# Designing a minibinder for an Arthrobacter HTH gntR-type domain-containing protein

Target sequence: MLIRLTPDNASPLHEQIAGAIRQGILEGSLVDGERLPAAKALGESLGVSLHTVLHAYQDLRGQGLIELRRGRGAVVTAPETASREHATRILDEAARQLAGLGLSTETTLALFRQRLDRGKAS

Starting binder: GLSPEEREALRRREAQARIYSFIDQLDRASRRLSGEALRRRLEQLLEEFAARYPHLAEEAWVTYELAGGQ

Here is the predicted structure of the unmutated complex.
Amino acid sequence: MLIRLTPDNASPLHEQIAGAIRQGILEGSLVDGERLPAAKALGESLGVSLHTVLHAYQDLRGQGLIELRRGRGAVVTAPETASREHATRILDEAARQLAGLGLSTETTLALFRQRLDRGKAS
Amino acid sequence: GLSPEEREALRRREAQARIYSFIDQLDRASRRLSGEALRRRLEQLLEEFAARYPHLAEEAWVTYELAGGQ
Repeated sequence: MLIRLTPDNASPLHEQIAGAIRQGILEGSLVDGERLPAAKALGESLGVSLHTVLHAYQDLRGQGLIELRRGRGAVVTAPETASREHATRILDEAARQLAGLGLSTETTLALFRQRLDRGKAS
Repeated sequence: GLSPEEREALRRREAQARIYSFIDQLDRASRRLSGEALRRRLEQLLEEFAARYPHLAEEAWVTYELAGGQ
């Protein structure tokens, strides 16, 4: 697992770590059931504090992307490959259509968030 | 009173806050100590946390393991 950090960026290090792992899960390079490293070991490898790594793992757990299992540690929970690929195709098509409307990325993301929140309320 | 959904959301937020505070304690110990002293301190922190918050003991145990507690 390769993680690149930008220590003096606006993004906190724990968000960068969580983001990299999330991307690996969504792209399929980290698969369902795969164990992430112990937080102490990953922290030493990346040169970041234990708190930073544990925080990232808690963020991922809160997002439903990993589980914390006694004796197994942090374990990836990924949607089925077919479902992930289908979701990607939907999003690619939507992104193409929305690019033609002149909306800012920020506005587009806000609208999408709103639509997702409506779906959850149903 | 709060709705059942609002009470559950509050419980989840409180549980998360307790776990983040526990993580901070593990991190502080790891900055001060090493070797056997660190192992003993992490174990003590887990025992104290699990005694105070028995409903979070399973998550605390995994967090402790991830911190190098075994």

All structures and binding effects here are computed rather than measured, and may be mistaken.

## Design 1

Q: What happens when the starting binder, the first template, receives p.Asp24Thr and p.Ser30Leu in helix 1 and p.Val62Trp and p.Ala67Gln in helix 3?

A: Predicted binding is far weaker, and no reliable pose emerges. Asp24 and Ser30 only graze the target, but the template's Val62 lies against target Leu68, Arg69, Arg70 and Gly73, and Ala67 against target Leu50. Larger side chains may crowd these sites, though no single substitution can be blamed.

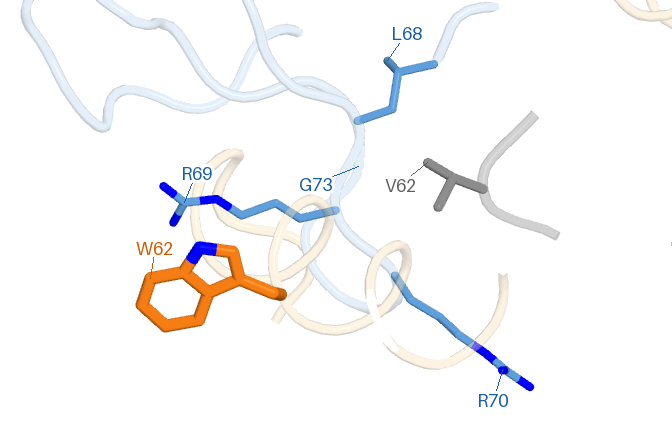
The p.Val62Trp variant is laid onto the template's pose, with the old side chain gray, the new one orange, and target Leu68, Arg69, Arg70 and Gly73 blue. Only one of the repeated predictions is pictured each time, with dashes for its possible hydrogen bonds; a bond that most other predictions lack is treated as absent in the text.

## Design 2

Q: How do p.Tyr20Asp and p.Asp27Ala in helix 1 fare alongside p.Trp61Arg and p.Leu66Trp in helix 3?

A: The set is expected to reduce affinity sharply, leaving the pose uncertain. Alanine cannot reproduce Asp27's hydrogen bond to the target's His51 backbone, and arginine would bring positive charge near target Arg70. Tryptophan may also overfill Leu66's site among target Leu54, Tyr57, Gly73 and Ala74.

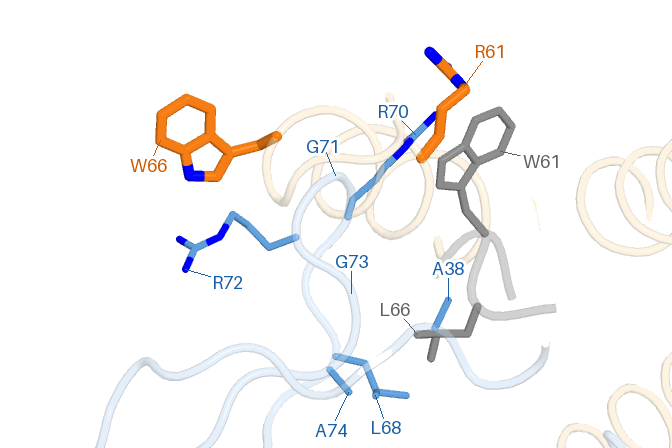
Substitutions p.Leu66Trp and p.Trp61Arg are overlaid on the template's pose near target Arg70, Gly73 and Ala74.

## Design 3

Q: What does p.Val62Tyr, in helix 3, do alone?

A: It is predicted to diminish binding greatly, and the binder finds no dependable placement. Valine is compact and branches close to the backbone. Tyrosine's long, rigid side chain probably cannot fit the same space beside target Leu68 and Gly73.

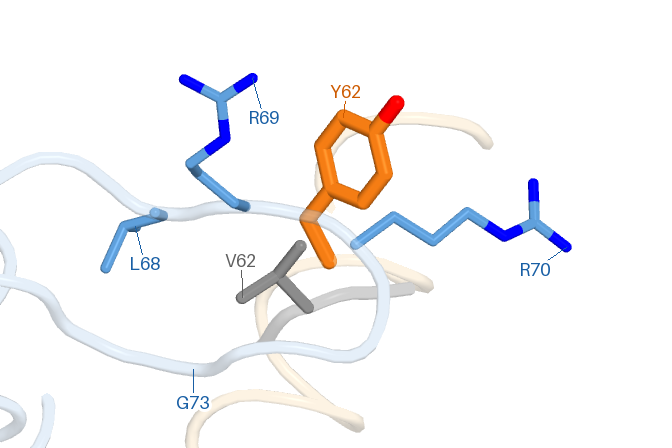
Substitution p.Val62Tyr is shown with target Leu68, Arg69, Arg70 and Gly73.

## Design 4

Q: What follows from p.Ile19Phe and p.Asp24Gly in helix 1, plus p.Leu66Lys and p.Ala67Met in helix 3?

A: The combination is computed to be highly unfavorable, with no trustworthy pose. Lysine would put a charge in Leu66's largely nonpolar site, and glycine can loosen a helix. Added bulk at Ile19, against target Gln58, or Ala67, against target Leu50, could also contribute.

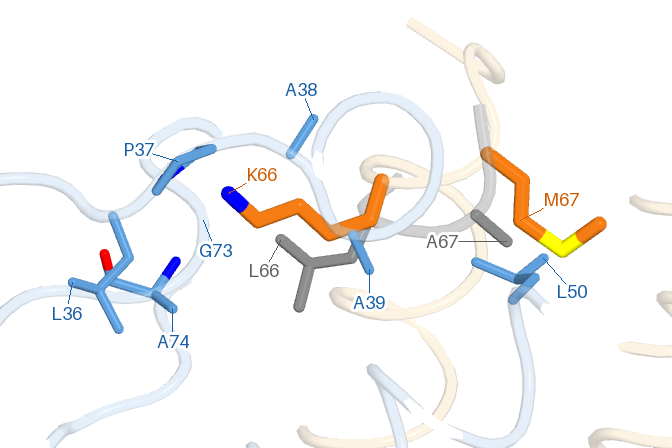
Substitutions p.Leu66Lys and p.Ala67Met appear with target Ala39, Leu50, Gly73 and Ala74.

## Design 5

Q: What is the effect of p.Glu5Ala and p.Tyr20His in helix 1 with p.Trp61Arg in helix 3?

A: Predicted binding is weaker. Position 5 makes no lasting target contact either way. Histidine gives up Tyr20's packing on target His55 and Gln58 and its hydrogen bond to target Asp59, while binder Glu59 loses its bond to Gln58. Where Trp61 rested on target Arg70, the new arginine sets like charges close together, a plausible penalty.

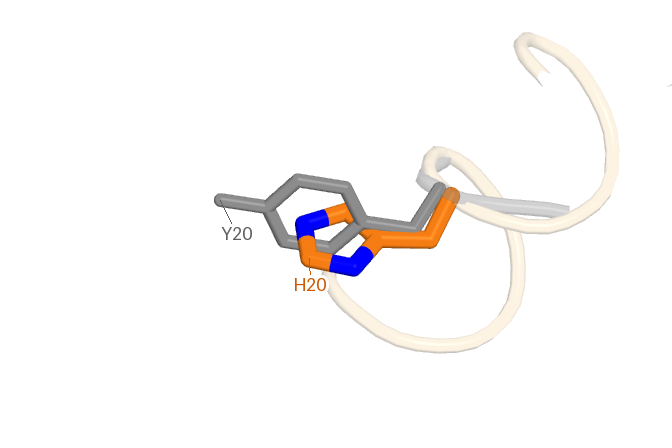
Substitution p.Tyr20His is shown with the template laid onto the new pose and no target residue close enough to draw.

## Design 6

Q: How does p.Tyr20Asp, in helix 1, perform by itself?

A: It is expected to enhance affinity, and this design becomes the template. Aspartate keeps none of tyrosine's contacts with target His55, Gln58 and Asp59, and binder Ile19 and Glu59 lose theirs with Gln58. The contacts do not explain the gain. It does suggest that the trouble in design 2 involves the other substitutions.

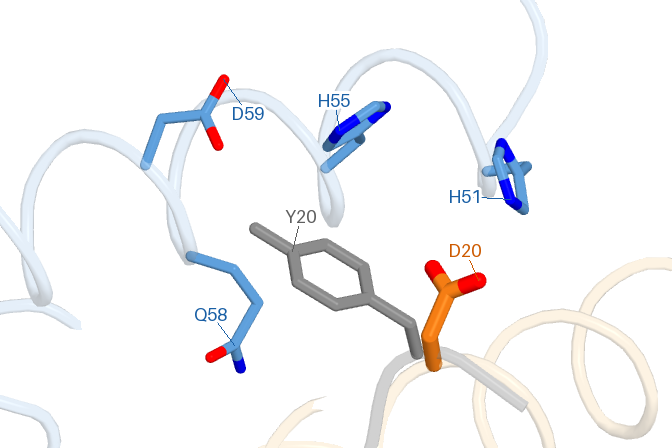
Substitution p.Tyr20Asp is shown with target His51, His55, Gln58 and Asp59.

## Design 7

Q: What comes of p.Asp20Gln in helix 1, p.Leu38Ala in helix 2 and p.Glu59Trp in helix 3?

A: Together they are predicted to diminish binding. Gln20 just brushes target Gln58, and Ala38 loses leucine's faint touch on target Lys40. Trp59 lies against target Gln58 and Arg61 but forfeits glutamate's salt bridge to that arginine. Binder Asp27 also loses its bond to the target's His51 backbone, so the new packing may not repay the lost polar interactions.

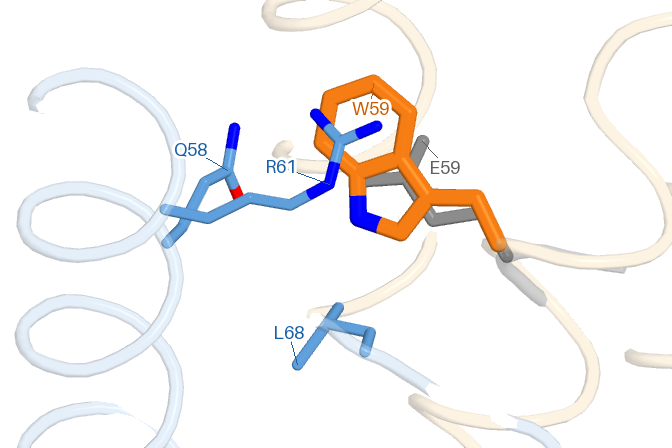
Substitution p.Glu59Trp appears with target Gln58, Arg61 and Leu68.

## Design 8

Q: How does the binder respond to p.Ile23Tyr in helix 1, p.Val62Arg and p.Ala67Tyr in helix 3, and p.Gly68Trp in the following loop?

A: Predicted binding is much weaker, and the pose is unresolved. Every substitution adds bulk. The template's Ile23 already meets target His51, Leu54 and Gln58, while Val62 and Ala67 also touch the target and Gly68 skims its Lys40. Crowding is likely, and Arg62 might additionally repel target Arg69 and Arg70.

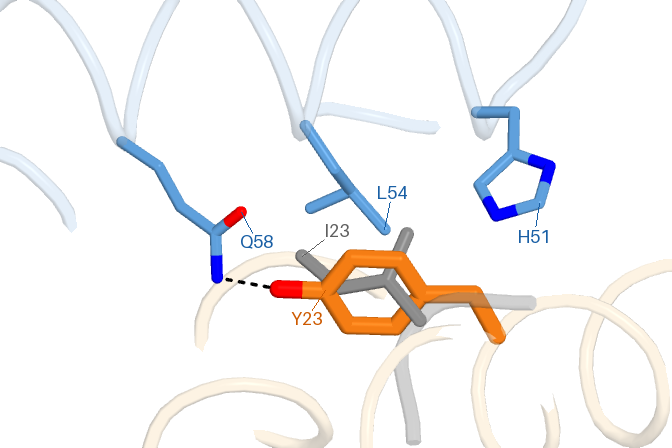
Substitution p.Ile23Tyr is shown with target His51, Leu54 and Gln58.

## Design 9

Q: What does p.Glu65Ile do in helix 3?

A: This lone substitution is computed to be strongly unfavorable, yielding no credible pose. The template's Glu65 hydrogen-bonds to the backbone of target Gly71. Isoleucine's side chain cannot do so and is less suited to a helix, and either difference could matter.

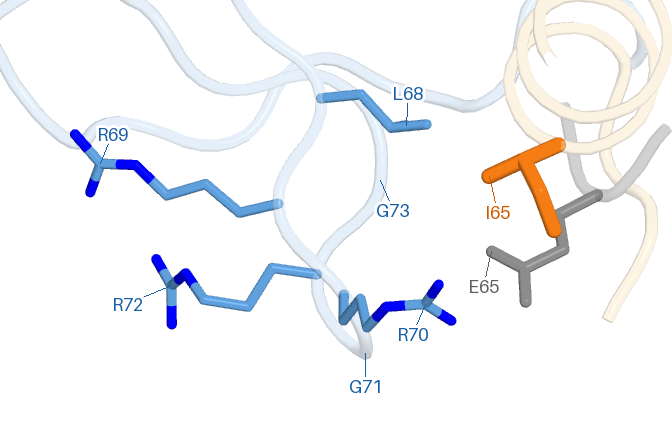
Substitution p.Glu65Ile appears beside target Leu68 through Gly73, including Gly71.

## Design 10

Q: What results from p.Asp27Ala in helix 1 with p.Val62Leu and p.Glu65Met in helix 3?

A: They are expected to reduce affinity greatly, and no pose is well supported. The side chains that bond to the target's backbone at His51 and Gly71 both become nonpolar. Leucine also changes the shape facing target Leu68, but its own effect cannot be separated.

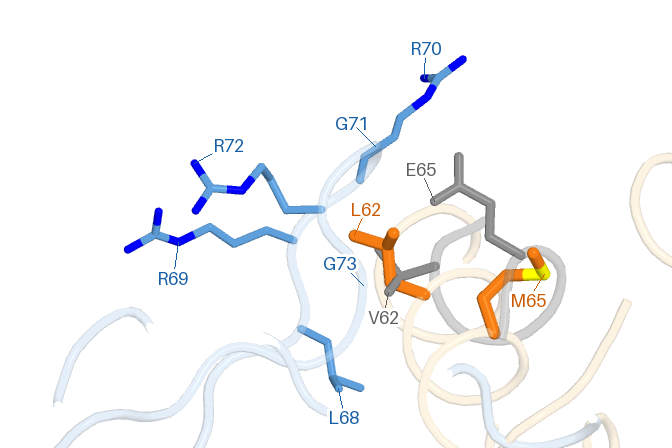
Substitutions p.Val62Leu and p.Glu65Met are overlaid on the template's pose near target Leu68, Arg70 and Gly71.

## Design 11

Q: How do p.Ser30Asp in helix 1 and p.Thr63Val and p.Leu66Met in helix 3 work together?

A: They are predicted to boost binding, and all three enter the template. Where serine grazed target Leu50, Asp30 packs against it and forms a salt bridge with target Lys40, despite the nearby negative Glu44. Val63 keeps threonine's contact with target Leu54, offering that nonpolar neighbor a methyl in place of a hydroxyl.

Flexible Met66 retains the backbone bond to target Ala39 and packing on Tyr57, trading Lys40, Leu54 and Gly73 for Gln58 and Ala74. Binder Glu59 regains its bond to target Gln58, while binder Glu58 and Trp61 stop packing on target Arg70. The credit belongs to the group.

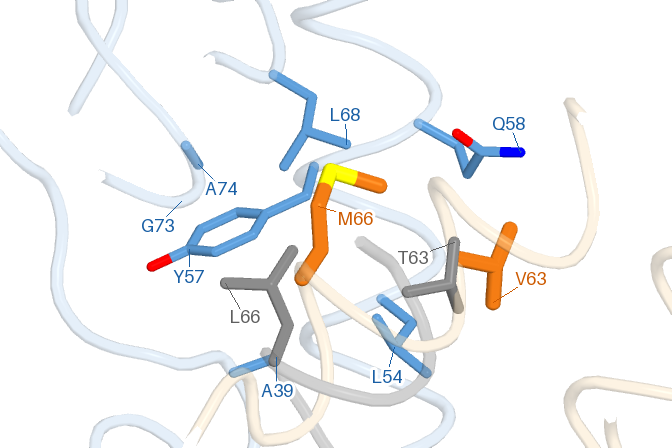
Substitutions p.Leu66Met and p.Thr63Val are shown with target Ala39, Leu54, Tyr57, Gln58 and Ala74.

## Design 12

Q: What happens with p.Asp30Glu in helix 1?

A: Predicted binding is far weaker. Glutamate keeps the charge, yet loses the salt bridge to target Lys40 and scarcely reaches target Leu50. The pose shifts, breaking binder Asp27's bonds to the target's Leu50 and His51 backbone. Renewed contacts with target Arg70 and Gly71 do not compensate, suggesting that one extra methylene spoils the geometry.

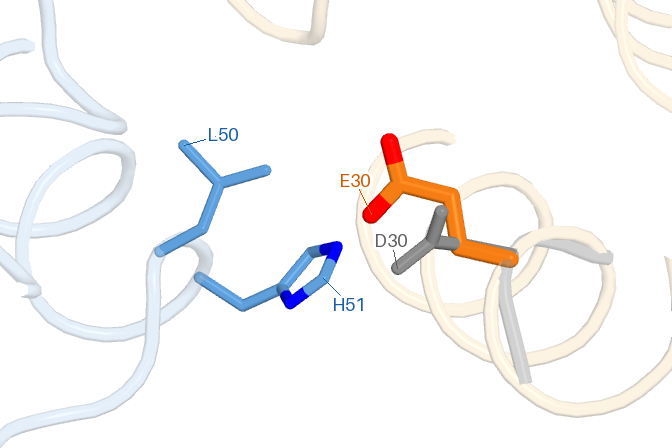
Substitution p.Asp30Glu is shown near target Leu50 and His51, with the template laid onto the new pose.

## Design 13

Q: What is the effect of p.Ile23Met in helix 1, p.Glu36Ala and p.Leu42Trp in helix 2, and p.Val62Ile in helix 3?

A: The set is computed to be favorable and becomes the template. Met23 keeps isoleucine's packing on target His51 and Leu54 and also reaches His55. Trp42 covers target Lys40 and Leu50, which leucine did not steadily touch. Ile62 preserves valine's contacts with target Arg61 and Leu68, and position 36 stays off the interface.

Binder Asp20 gains a hydrogen bond to target His51 as Asp24 and Asp27 lose theirs. Broader nonpolar packing may explain the gain, though no substitution is isolated.

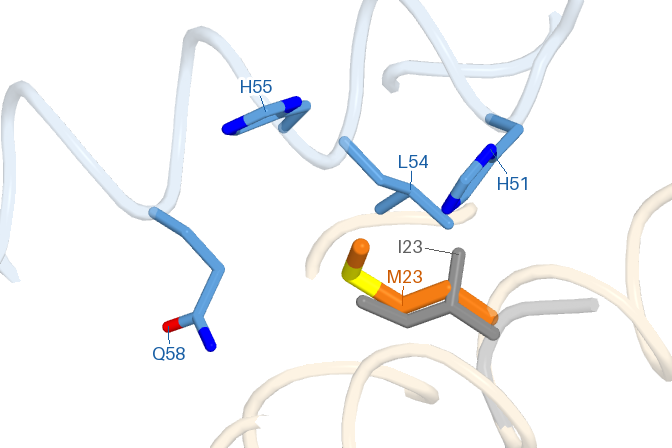
Substitution p.Ile23Met appears with target His51, Leu54, His55 and Gln58.

## Design 14

Q: How do p.Leu26Val, p.Asp27Glu and p.Arg31Leu in helix 1 fare with p.Glu59Ala in helix 3?

A: They are expected to reduce affinity. Glu27 still lies against target Leu50 and His51 but lacks aspartate's bond to the Leu50 backbone. Ala59 gives up both the hydrogen bond to target Gln58 and the salt bridge to target Arg61. These losses seem likelier causes than the changes at positions 26 and 31, where contact is marginal.

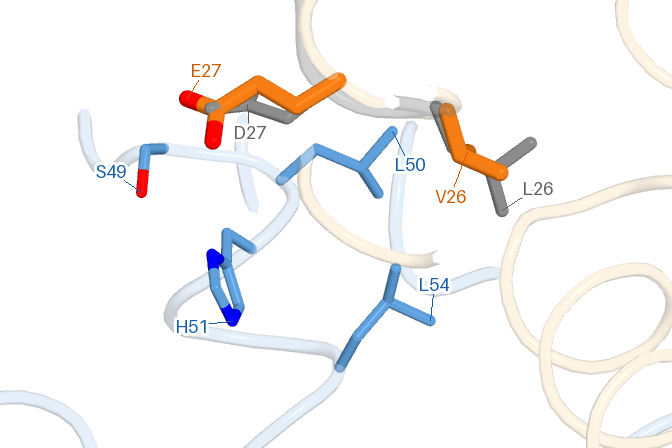
Substitutions p.Asp27Glu and p.Leu26Val are shown with target Ser49, Leu50, His51 and Leu54.

## Design 15

Q: What follows from p.Asp20Lys and p.Asp30Ser in helix 1 and p.Ala67Phe in helix 3?

A: The trio is predicted to diminish binding severely, with no reliable pose. It removes the aspartates that engage target His51 and Lys40. The template's Ala67 touches target Leu54 and forms a backbone bond with Lys40, a close approach that phenylalanine's ring may obstruct.

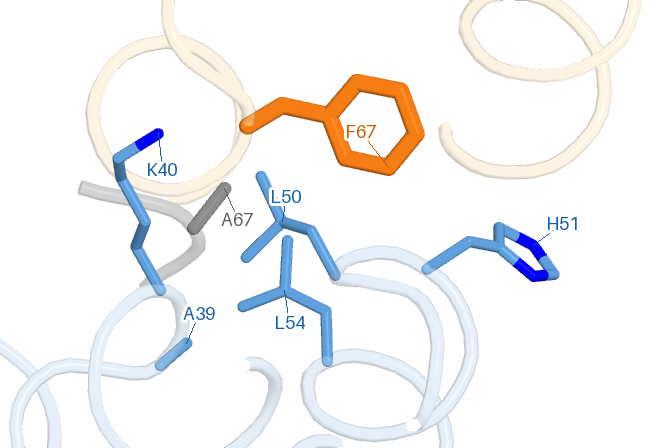
Substitution p.Ala67Phe appears with target Ala39, Lys40, Leu50 and Leu54.

## Design 16

Q: What comes of p.Ile19Thr in helix 1 with p.Glu59Gln, p.Glu65Phe and p.Ala67Val in helix 3?

A: Predicted binding is much weaker. Thr19, like isoleucine, only skims target Gln58. Neutral Gln59 loses glutamate's links to target Gln58 and Arg61, and Phe65 makes less contact with target Leu68 than glutamate does. Val67 adds packing on target Leu50 but loses the backbone bond to Lys40, hinting that even modest bulk is costly here.

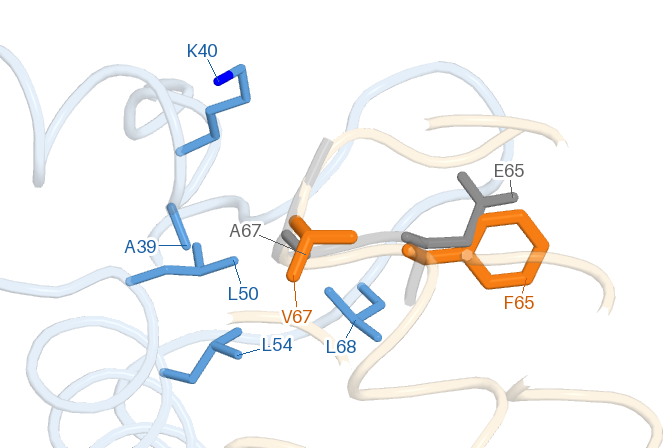
Substitutions p.Ala67Val and p.Glu65Phe are shown with target Lys40, Leu50, Leu54 and Leu68.

## The final design

Design 13 is the best overall, with a confidently modelled interface and far stronger predicted binding than the start. It carries p.Tyr20Asp, p.Ile23Met, p.Ser30Asp, p.Glu36Ala, p.Leu42Trp, p.Val62Ile, p.Thr63Val and p.Leu66Met.

Final binder: GLSPEEREALRRREAQARIDSFMDQLDRADRRLSGAALRRRWEQLLEEFAARYPHLAEEAWIVYEMAGGQ

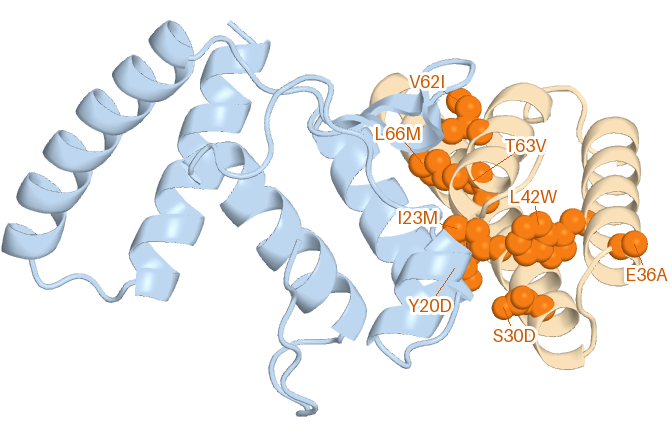
The final complex shows the target in pale blue, the binder in pale orange, and side chains that differ from the start as orange spheres.

## What the target wants

The predictions favor nonpolar packing along the target's Leu50 to Tyr57 stretch, supplied by binder Met23, Trp42, Val63 and Met66. Position 62 suits valine or isoleucine against target Leu68. Position 67 appears best left as alanine, letting the backbone at 66 and 67 bond to target Ala39 and Lys40.

They also favor precisely placed acidic side chains: Asp20 for target His51, Asp27 for the target's Leu50 backbone, Asp30 for target Lys40, and Glu59 for target Gln58 and Arg61. Glu65 is worth keeping, although its partner changes between templates.

Single substitutions argue against tyrosine at binder positions 20 and 62, isoleucine at 65 and glutamate at 30. Combined substitutions argue more tentatively against bulk at 67, tryptophan or lysine at 66, arginine at 61, and removing the charge at 27 or 59.